# Designing a minibinder for a barley lectin domain

A tryptophan, set in a glycine-rich loop, is the most distinctive residue of this site on a jacalin-type lectin domain-containing protein from barley (Hordeum vulgare subsp. vulgare). Facing it is a helical minibinder of 85 residues. All structures and binding changes here come from computation, and none is confirmed by measurement.

Target sequence: MSKPVKIGLWGGVGGQPRDVKHAPHRLARVEISGADAIHSIKFTYEDHAGDQHVEGAWGAPSGNKHTLDLEDTEYVTEISGTYGRWGSVSSIVTSLKFVTNNGQTIECGSAGSGGSFHVPVTHGGQITGFFGRVGDLIDAIGIYVLP

Starting binder: QLNLSGLSPEERKAKKLQYRKKQVQLSADIVFAVKDDEEATEALLKVFGIKKEDYEAVKKFMEENADKFQPPQYSDKVADEFLNQ

The binder's first helix runs past the target's Trp10, Ile7 and the strand from Ser116 to Val119. Its second helix meets target Val145, Pro147 and the loop around Thr122, while binder Tyr74 and Asp76 reach target Leu9 to Val13 and Tyr83, respectively. Every replacement is made in the binder, and each variant is compared with the template, the best design up to that point.

## Lys35Pro

What does Lys35Pro do to target engagement? Prediction: probably stronger engagement.

Neither side chain makes lasting contact with the target from this loop, and binder Tyr74 actually loses its contact with target Leu9 and its hydrogen bond to the Gly12 backbone. The contacts do not explain the gain, though proline may stiffen the loop leading into the second helix. This variant becomes the template.

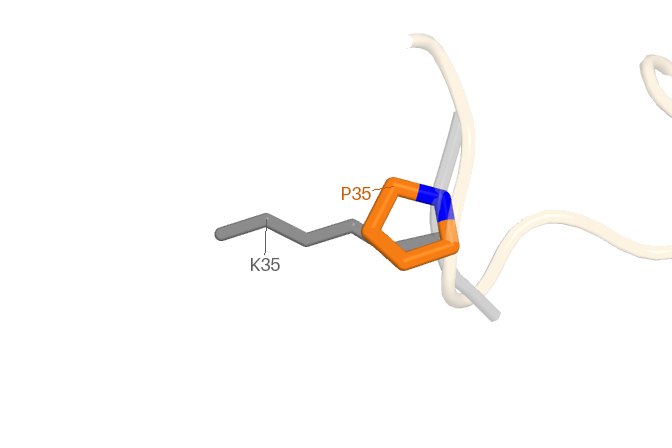
Lys35Pro, with no target residue near enough to draw; close-ups show the old side chain in gray, the new one in orange and target residues in blue. Each close-up shows one of several predicted models, with close polar atoms joined by dashes; some don't hold up in repeat predictions, and the text doesn't count them.

## Ala43Phe

How does Ala43Phe look for binding? Prediction: very poor; binding deteriorates sharply.

Ala43, in the second helix, rests against target Pro147. Phenylalanine also reaches target Val145 and Leu146, but binder Val47 loses its hold on Pro147. Despite new contacts from the first helix, the ring probably disturbs a close fit that suits a small side chain.

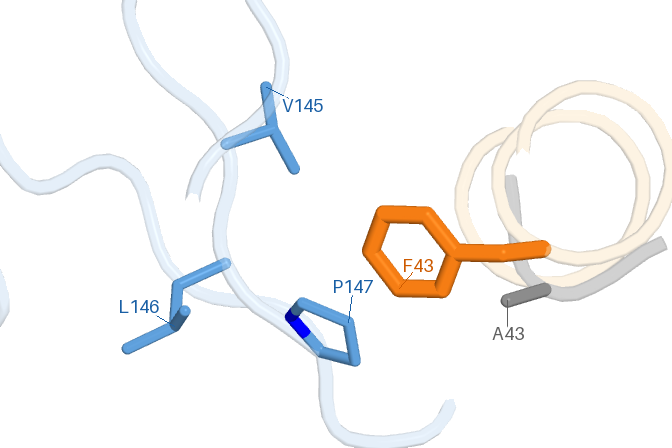
Ala43Phe beside target Val145, Leu146 and Pro147.

## Asp29Ser + Ala33Val + Phe48His

Is binding diminished in the Asp29Ser + Ala33Val + Phe48His variant? Prediction: yes, greatly.

The variant cannot be placed reliably on the target, so its contacts are unknown. In the template, Asp29 hydrogen-bonds to target Trp10, Ala33 grazes the strand from Val5 to Ile7, and Phe48 covers target Ile7, Val119 and Val145. A polar histidine seems ill suited to that greasy patch, but any of the three replacements could be responsible.

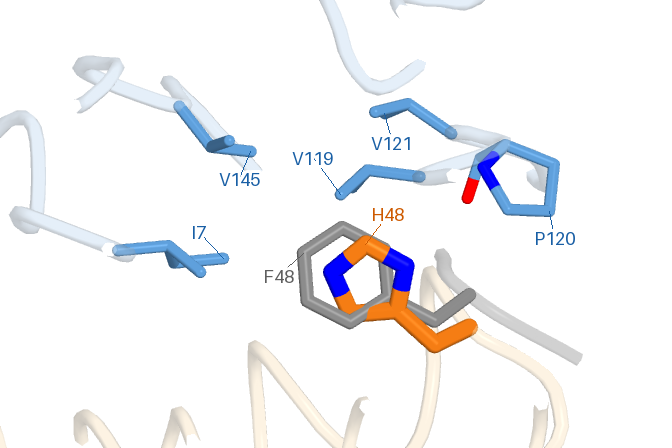
Phe48His with target Ile7, Val119, Pro120, Val121 and Val145.

## Gln73Leu

Where does the Gln73Leu variant land relative to the template? Prediction: on par.

Gln73, in a binder loop, leans on target Leu9, whereas leucine finds no regular partner. The contact appears dispensable, and the template keeps its glutamine.

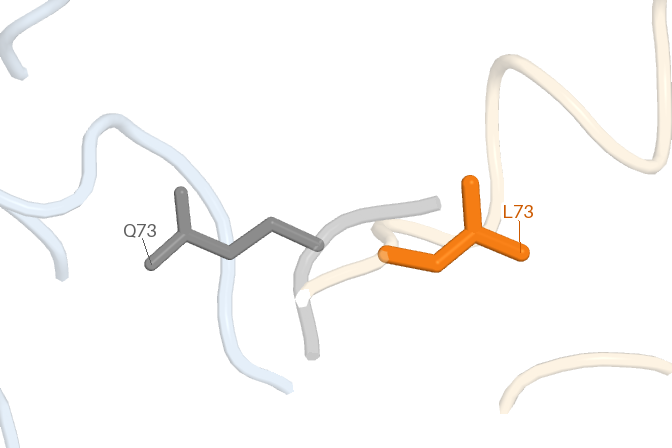
Gln73Leu, with the old binder laid onto the new pose and no target residue near enough to draw.

## Arg20Lys + Lys22Glu + Phe32Tyr

What is the consequence of Arg20Lys + Lys22Glu + Phe32Tyr for engagement? Prediction: probably a stronger hold on the target.

All three lie in the first helix, but only position 22 meets the target. Lysine there touches target His118; glutamate lies along Ser116, Phe117 and His118 and hydrogen-bonds to Ser116, whose hydroxyl is a natural partner for a carboxylate. Binder Gln18 also bonds to Ser116, while binder Val34 and Tyr74 pick up target Val5 and Leu9, respectively.

Glu22 is the most visible contributor, although its effect is not isolated. All three replacements join Pro35 in the template.

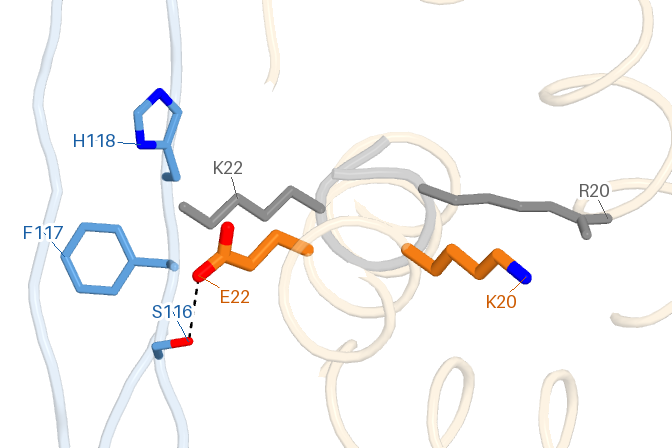
Lys22Glu and Arg20Lys with target Ser116, Phe117 and His118.

## Lys16Leu

How does Lys16Leu look for binding? Prediction: unremarkable, with binding about the same.

Neither residue engages the target from this spot in the first helix, so the added hydrophobic surface has nothing on the lectin to cover. Lys16 stays.

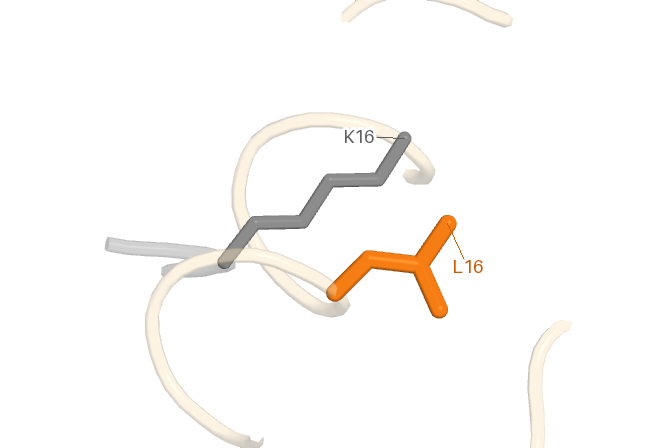
Lys16Leu, with no target residue within drawing range.

## Glu38Asp

Does Glu38Asp diminish binding? Prediction: no, it is essentially undiminished.

This replacement in the second helix shortens the side chain and keeps its charge. Both versions stay clear of the target, and Glu38 is retained.

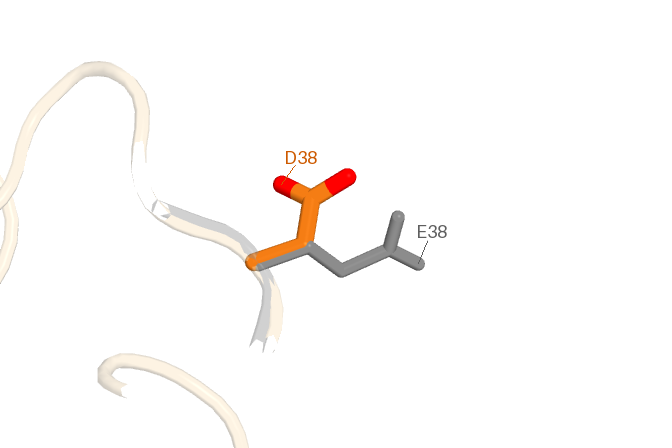
Glu38Asp, which has no target residue close enough to show.

## Ser75Phe

Where does Ser75Phe land against the template? Prediction: below it.

Ser75, in the fourth helix, just brushes target Trp10. An aromatic ring might seem a good partner for tryptophan, but Phe75 establishes no lasting contact. Meanwhile binder Asp29 lets go of Trp10, and binder Gln25 loses its hydrogen bond to the target's Ser116 backbone. The added bulk may unsettle the first helix.

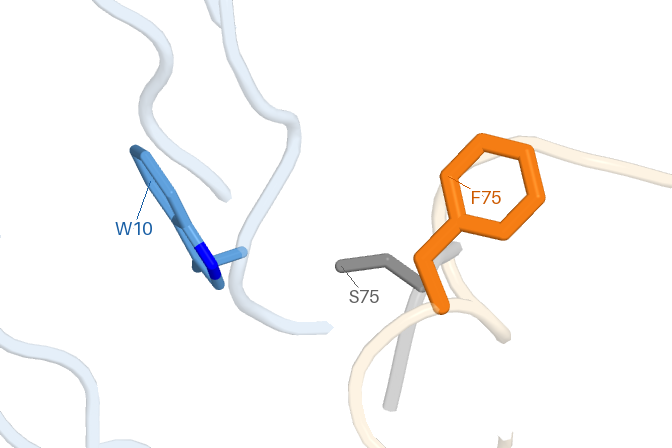
Ser75Phe near target Trp10.

## Val31Tyr + Ala40Glu + Phe48Leu

What does Val31Tyr + Ala40Glu + Phe48Leu mean for engagement? Prediction: probably weaker engagement.

Position 31 remains out of contact, and Glu40 only skims target Lys3 and Val5. Leu48 keeps target Val145 but gives up Ile7 and Val119, and nearby binder Val47 and Ala43 lose target Val121 and Pro147, respectively. Leucine may be too small to span the patch, though the other replacements could contribute.

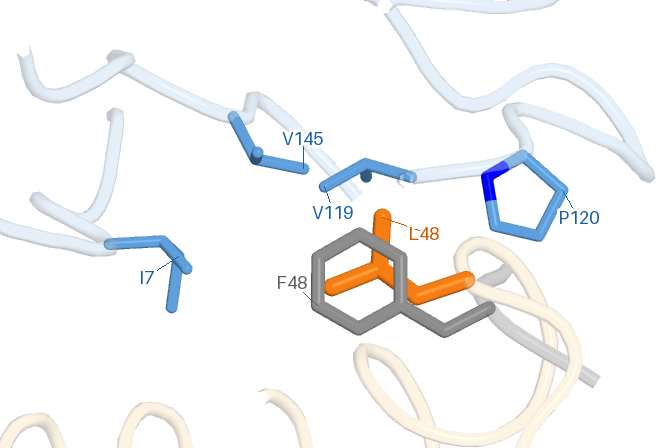
Phe48Leu with target Ile7, Val119, Pro120 and Val145.

## Ile30Tyr + Tyr74Trp + Ser75Phe

How does Ile30Tyr + Tyr74Trp + Ser75Phe look for binding? Prediction: very poor, with a large loss.

No dependable bound arrangement emerges. In the template, Ile30 lightly touches target Ile7, while Tyr74 lies along target Leu9, Gly11, Gly12 and Val13 and hydrogen-bonds to the Gly12 backbone. Three larger side chains may overcrowd the interface. Ser75Phe alone does less predicted harm, so at least one of the others probably adds to it.

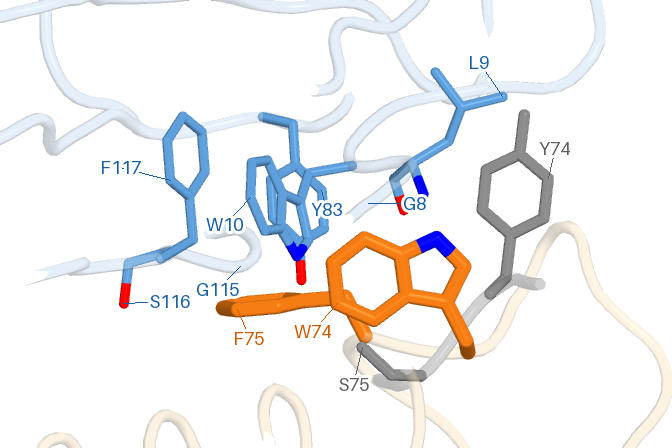
Tyr74Trp and Ser75Phe, laid onto the earlier design's pose, with target Gly8, Leu9, Trp10, Tyr83 and Gly115 to Phe117.

## Leu26Trp

Is binding diminished in the Leu26Trp variant? Prediction: yes, severely.

Leu26 extends from the first helix onto target Val119. Tryptophan keeps that contact and adds Pro120, but binder Gln18 and Glu22 both lose their hydrogen bonds to target Ser116. The large ring plausibly shifts the helix away from its polar partners.

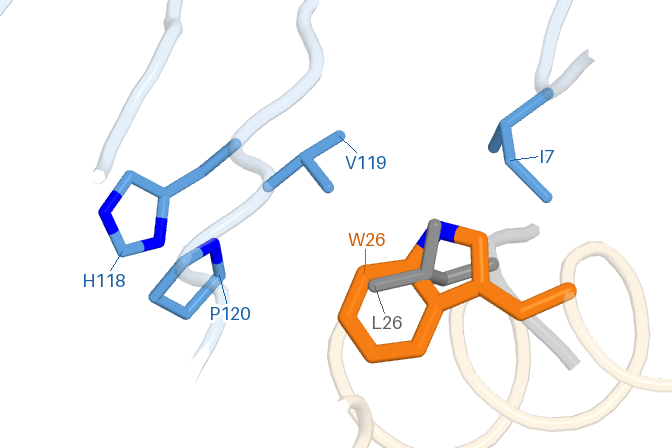
Leu26Trp with target Ile7, His118, Val119 and Pro120.

## Leu26Ile

Where does the Leu26Ile variant land relative to the template? Prediction: far below it.

Isoleucine matches leucine in size and still touches target Val119. Yet hydrogen bonds disappear along the helix, from binder Glu22 and Gln25 to target Ser116 and from binder Asp29 to target Trp10. Shape evidently matters as well as size: isoleucine branches next to the backbone, which may change how the helix sits.

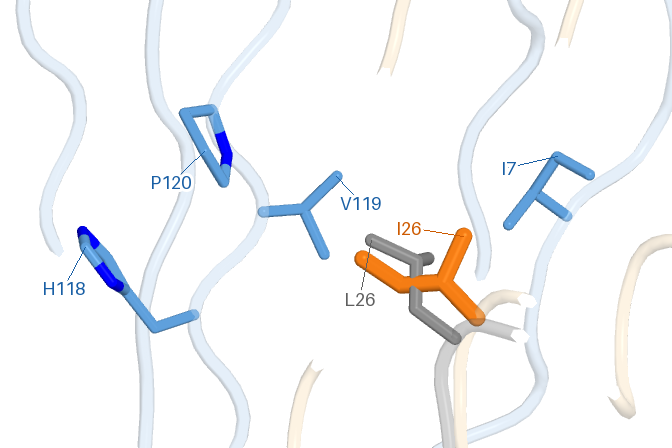
Leu26Ile among target Ile7, His118, Val119 and Pro120.

## Ala40Glu + Phe48Leu + Gly49Asn

What follows for engagement from Ala40Glu + Phe48Leu + Gly49Asn? Prediction: probably a weaker hold.

Glu40 now lies against target Val5, which binder Val34 no longer touches, and Asn49 only grazes target Pro120 and Thr122. Leu48 again retains just Val145, and binder Val47 again loses target Val121. The repetition points toward position 48, but both Leu48 variants also carry Glu40, so their effects cannot be separated.

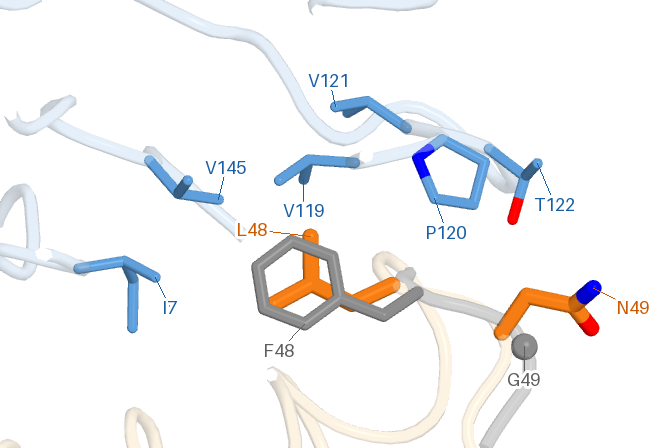
Phe48Leu and Gly49Asn with target Ile7, Val119 to Thr122, and Val145.

## Leu26Val

How does binding fare with Leu26Val? Prediction: very poorly; it falls steeply.

The shorter valine leaves target Val119 for Ile7. The template's hydrogen bonds to target Ser116 give way to a different set, involving the backbones of target Ser116, His118 and Gly8. Larger, equal-sized and smaller replacements all disturb this network, suggesting that leucine's particular shape positions the first helix.

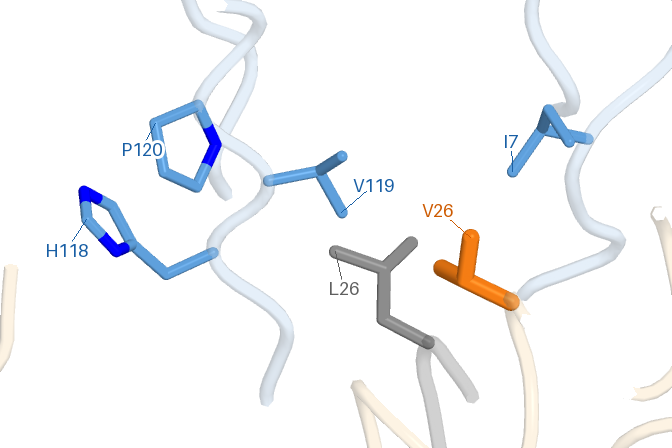
Leu26Val alongside target Ile7, His118, Val119 and Pro120.

## Asp76Gly

Is binding diminished by Asp76Gly? Prediction: no, it holds roughly steady.

Asp76, in the fourth helix, touches and hydrogen-bonds to target Tyr83, which glycine hardly reaches. Binder Glu22 also loses its bond to target Ser116, while binder Gln73 gains one to the target's Gly12 backbone and binder Leu44 picks up target Ile7. The Tyr83 bond is either of little value or compensated. The template keeps Asp76.

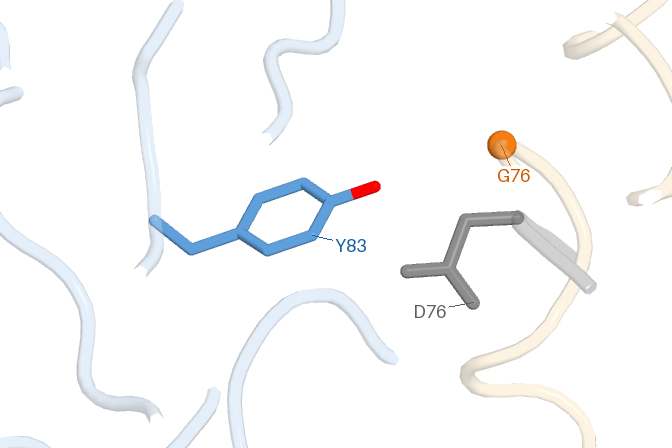
Asp76Gly next to target Tyr83.

## Asn3Glu + Glu22Tyr + Asp29Phe

Where does Asn3Glu + Glu22Tyr + Asp29Phe land against the template? Prediction: about level with it.

Position 3 is out of contact. Tyr22 reproduces glutamate's contacts, including the hydrogen bond to target Ser116, so a negative charge seems unnecessary there. Phe29 trades aspartate's bond to target Trp10 for broader contact from Ile7 to Trp10, and binder Gln25 bonds to Trp10 instead. Binder Tyr74, however, loses much of its grip on the glycine-rich loop. Gains and losses may cancel, and the template is unchanged.

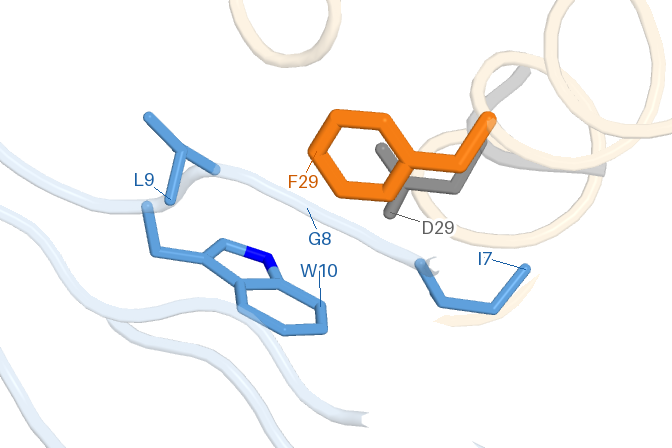
Asp29Phe with target Ile7, Gly8, Leu9 and Trp10.

## Ala33Val

What is the consequence of Ala33Val for engagement? Prediction: probably much weaker engagement.

Ala33, late in the first helix, skims target Val5, Lys6 and Ile7. Valine presses against Val5, but binder Val34 loses that residue and binder Asp29 separates from target Trp10. There seems to be little room for a branched side chain. Ala33Val may also account for much of the predicted loss in the earlier variant containing it.

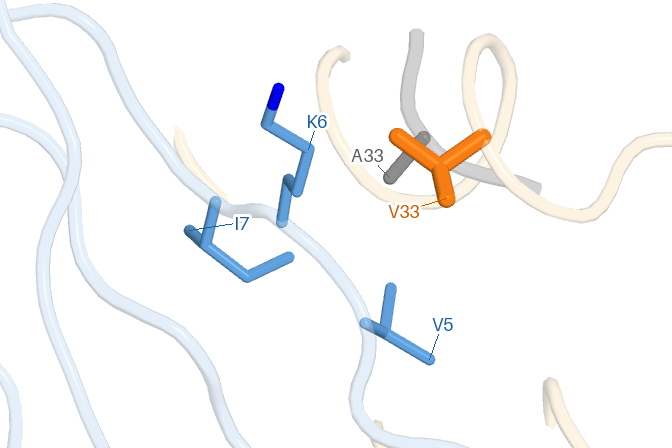
Ala33Val beside target Val5, Lys6 and Ile7.

## Leu44Met + Phe48Ile + Asp76Met

How does Leu44Met + Phe48Ile + Asp76Met look for binding? Prediction: poor; binding deteriorates.

Met44 preserves leucine's contacts with target Val5, Val145 and Pro147 and adds Ile7. Met76 touches target Tyr83 without a hydrogen bond. Ile48 makes only glancing contact with target Ile7 and Pro120, and binder Asp29 loses target Trp10. Since removing the Asp76 side chain is tolerated, the poorly covered patch under position 48 is a reasonable, unproven suspect.

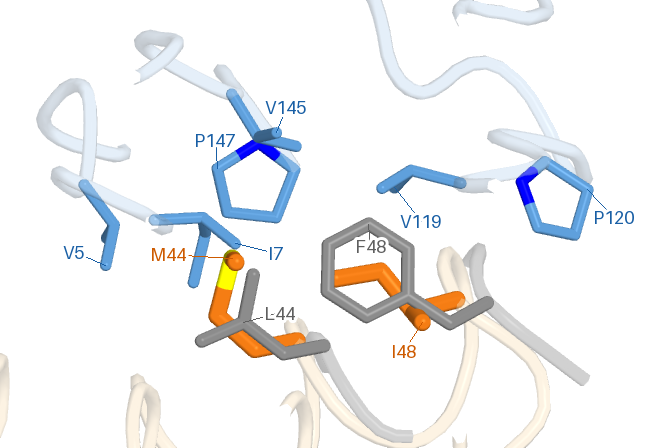
Leu44Met and Phe48Ile with target Val5, Ile7, Val119, Pro120, Val145 and Pro147.

## Glu22Ser + Ala43Met + Phe48Ile

Is binding diminished in the Glu22Ser + Ala43Met + Phe48Ile variant? Prediction: yes, by a wide margin.

Ser22 hydrogen-bonds to the target's His118 backbone but gives up glutamate's contacts along that strand. Met43 still touches target Pro147, while binder Leu44 loses it, echoing the disturbance seen with Phe43. Ile48 only brushes target Val119 and Pro120. Each replacement could contribute, and none is carried forward.

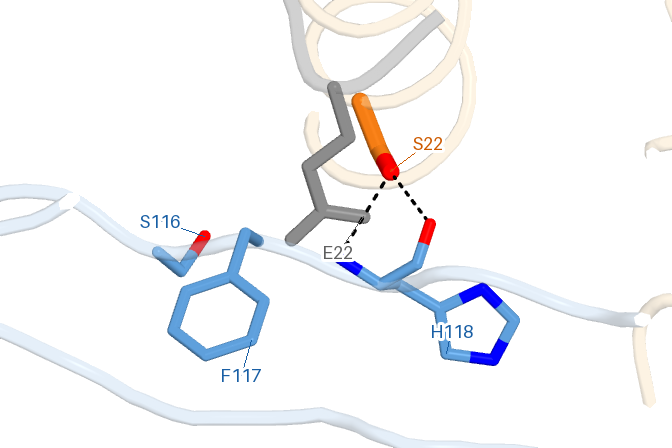
Glu22Ser with target Ser116, Phe117 and His118.

## The resulting design

The best design carries Arg20Lys + Lys22Glu + Phe32Tyr + Lys35Pro. It is predicted to bind far better than the starting binder, and its interface is modelled with confidence.

Final binder: QLNLSGLSPEERKAKKLQYKKEQVQLSADIVYAVPDDEEATEALLKVFGIKKEDYEAVKKFMEENADKFQPPQYSDKVADEFLNQ

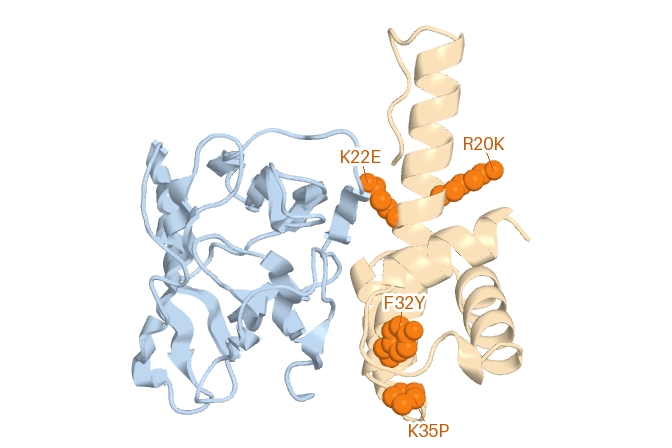
The whole final complex, with the target in pale blue, the binder in pale orange and side chains that differ from the start as orange spheres.

## What this target wants from a binder

The predictions favor a closely fitted hydrophobic center. Leucine at binder position 26 suits target Val119, and even isoleucine or valine is a poor substitute. Phenylalanine at 48 spans target Ile7, Val119 and Val145; every variant replacing it is predicted to bind less well, though always with other replacements present. Binder Leu44 and Val47 extend this surface to target Pro147, and the backbones of binder Lys46 and Val47 hydrogen-bond to target Thr122.

Around that center, the models favor a side chain at 22 long enough to lie along target Ser116 to His118 and hydrogen-bond there, as glutamate and tyrosine do, supported by binder Gln18 and Gln25. Binder Asp29 meets target Trp10, with phenylalanine tolerated in one combination, and binder Tyr74 lines the glycine-rich loop. Proline is preferred at 35, away from the interface, while positions 16, 38, 73 and 76 tolerate the single replacements tried.

The predictions argue against extra bulk at 33, 43 and 75, where alanine, alanine and serine fare better. On this surface, a larger side chain that gains a contact of its own often costs its neighbors theirs.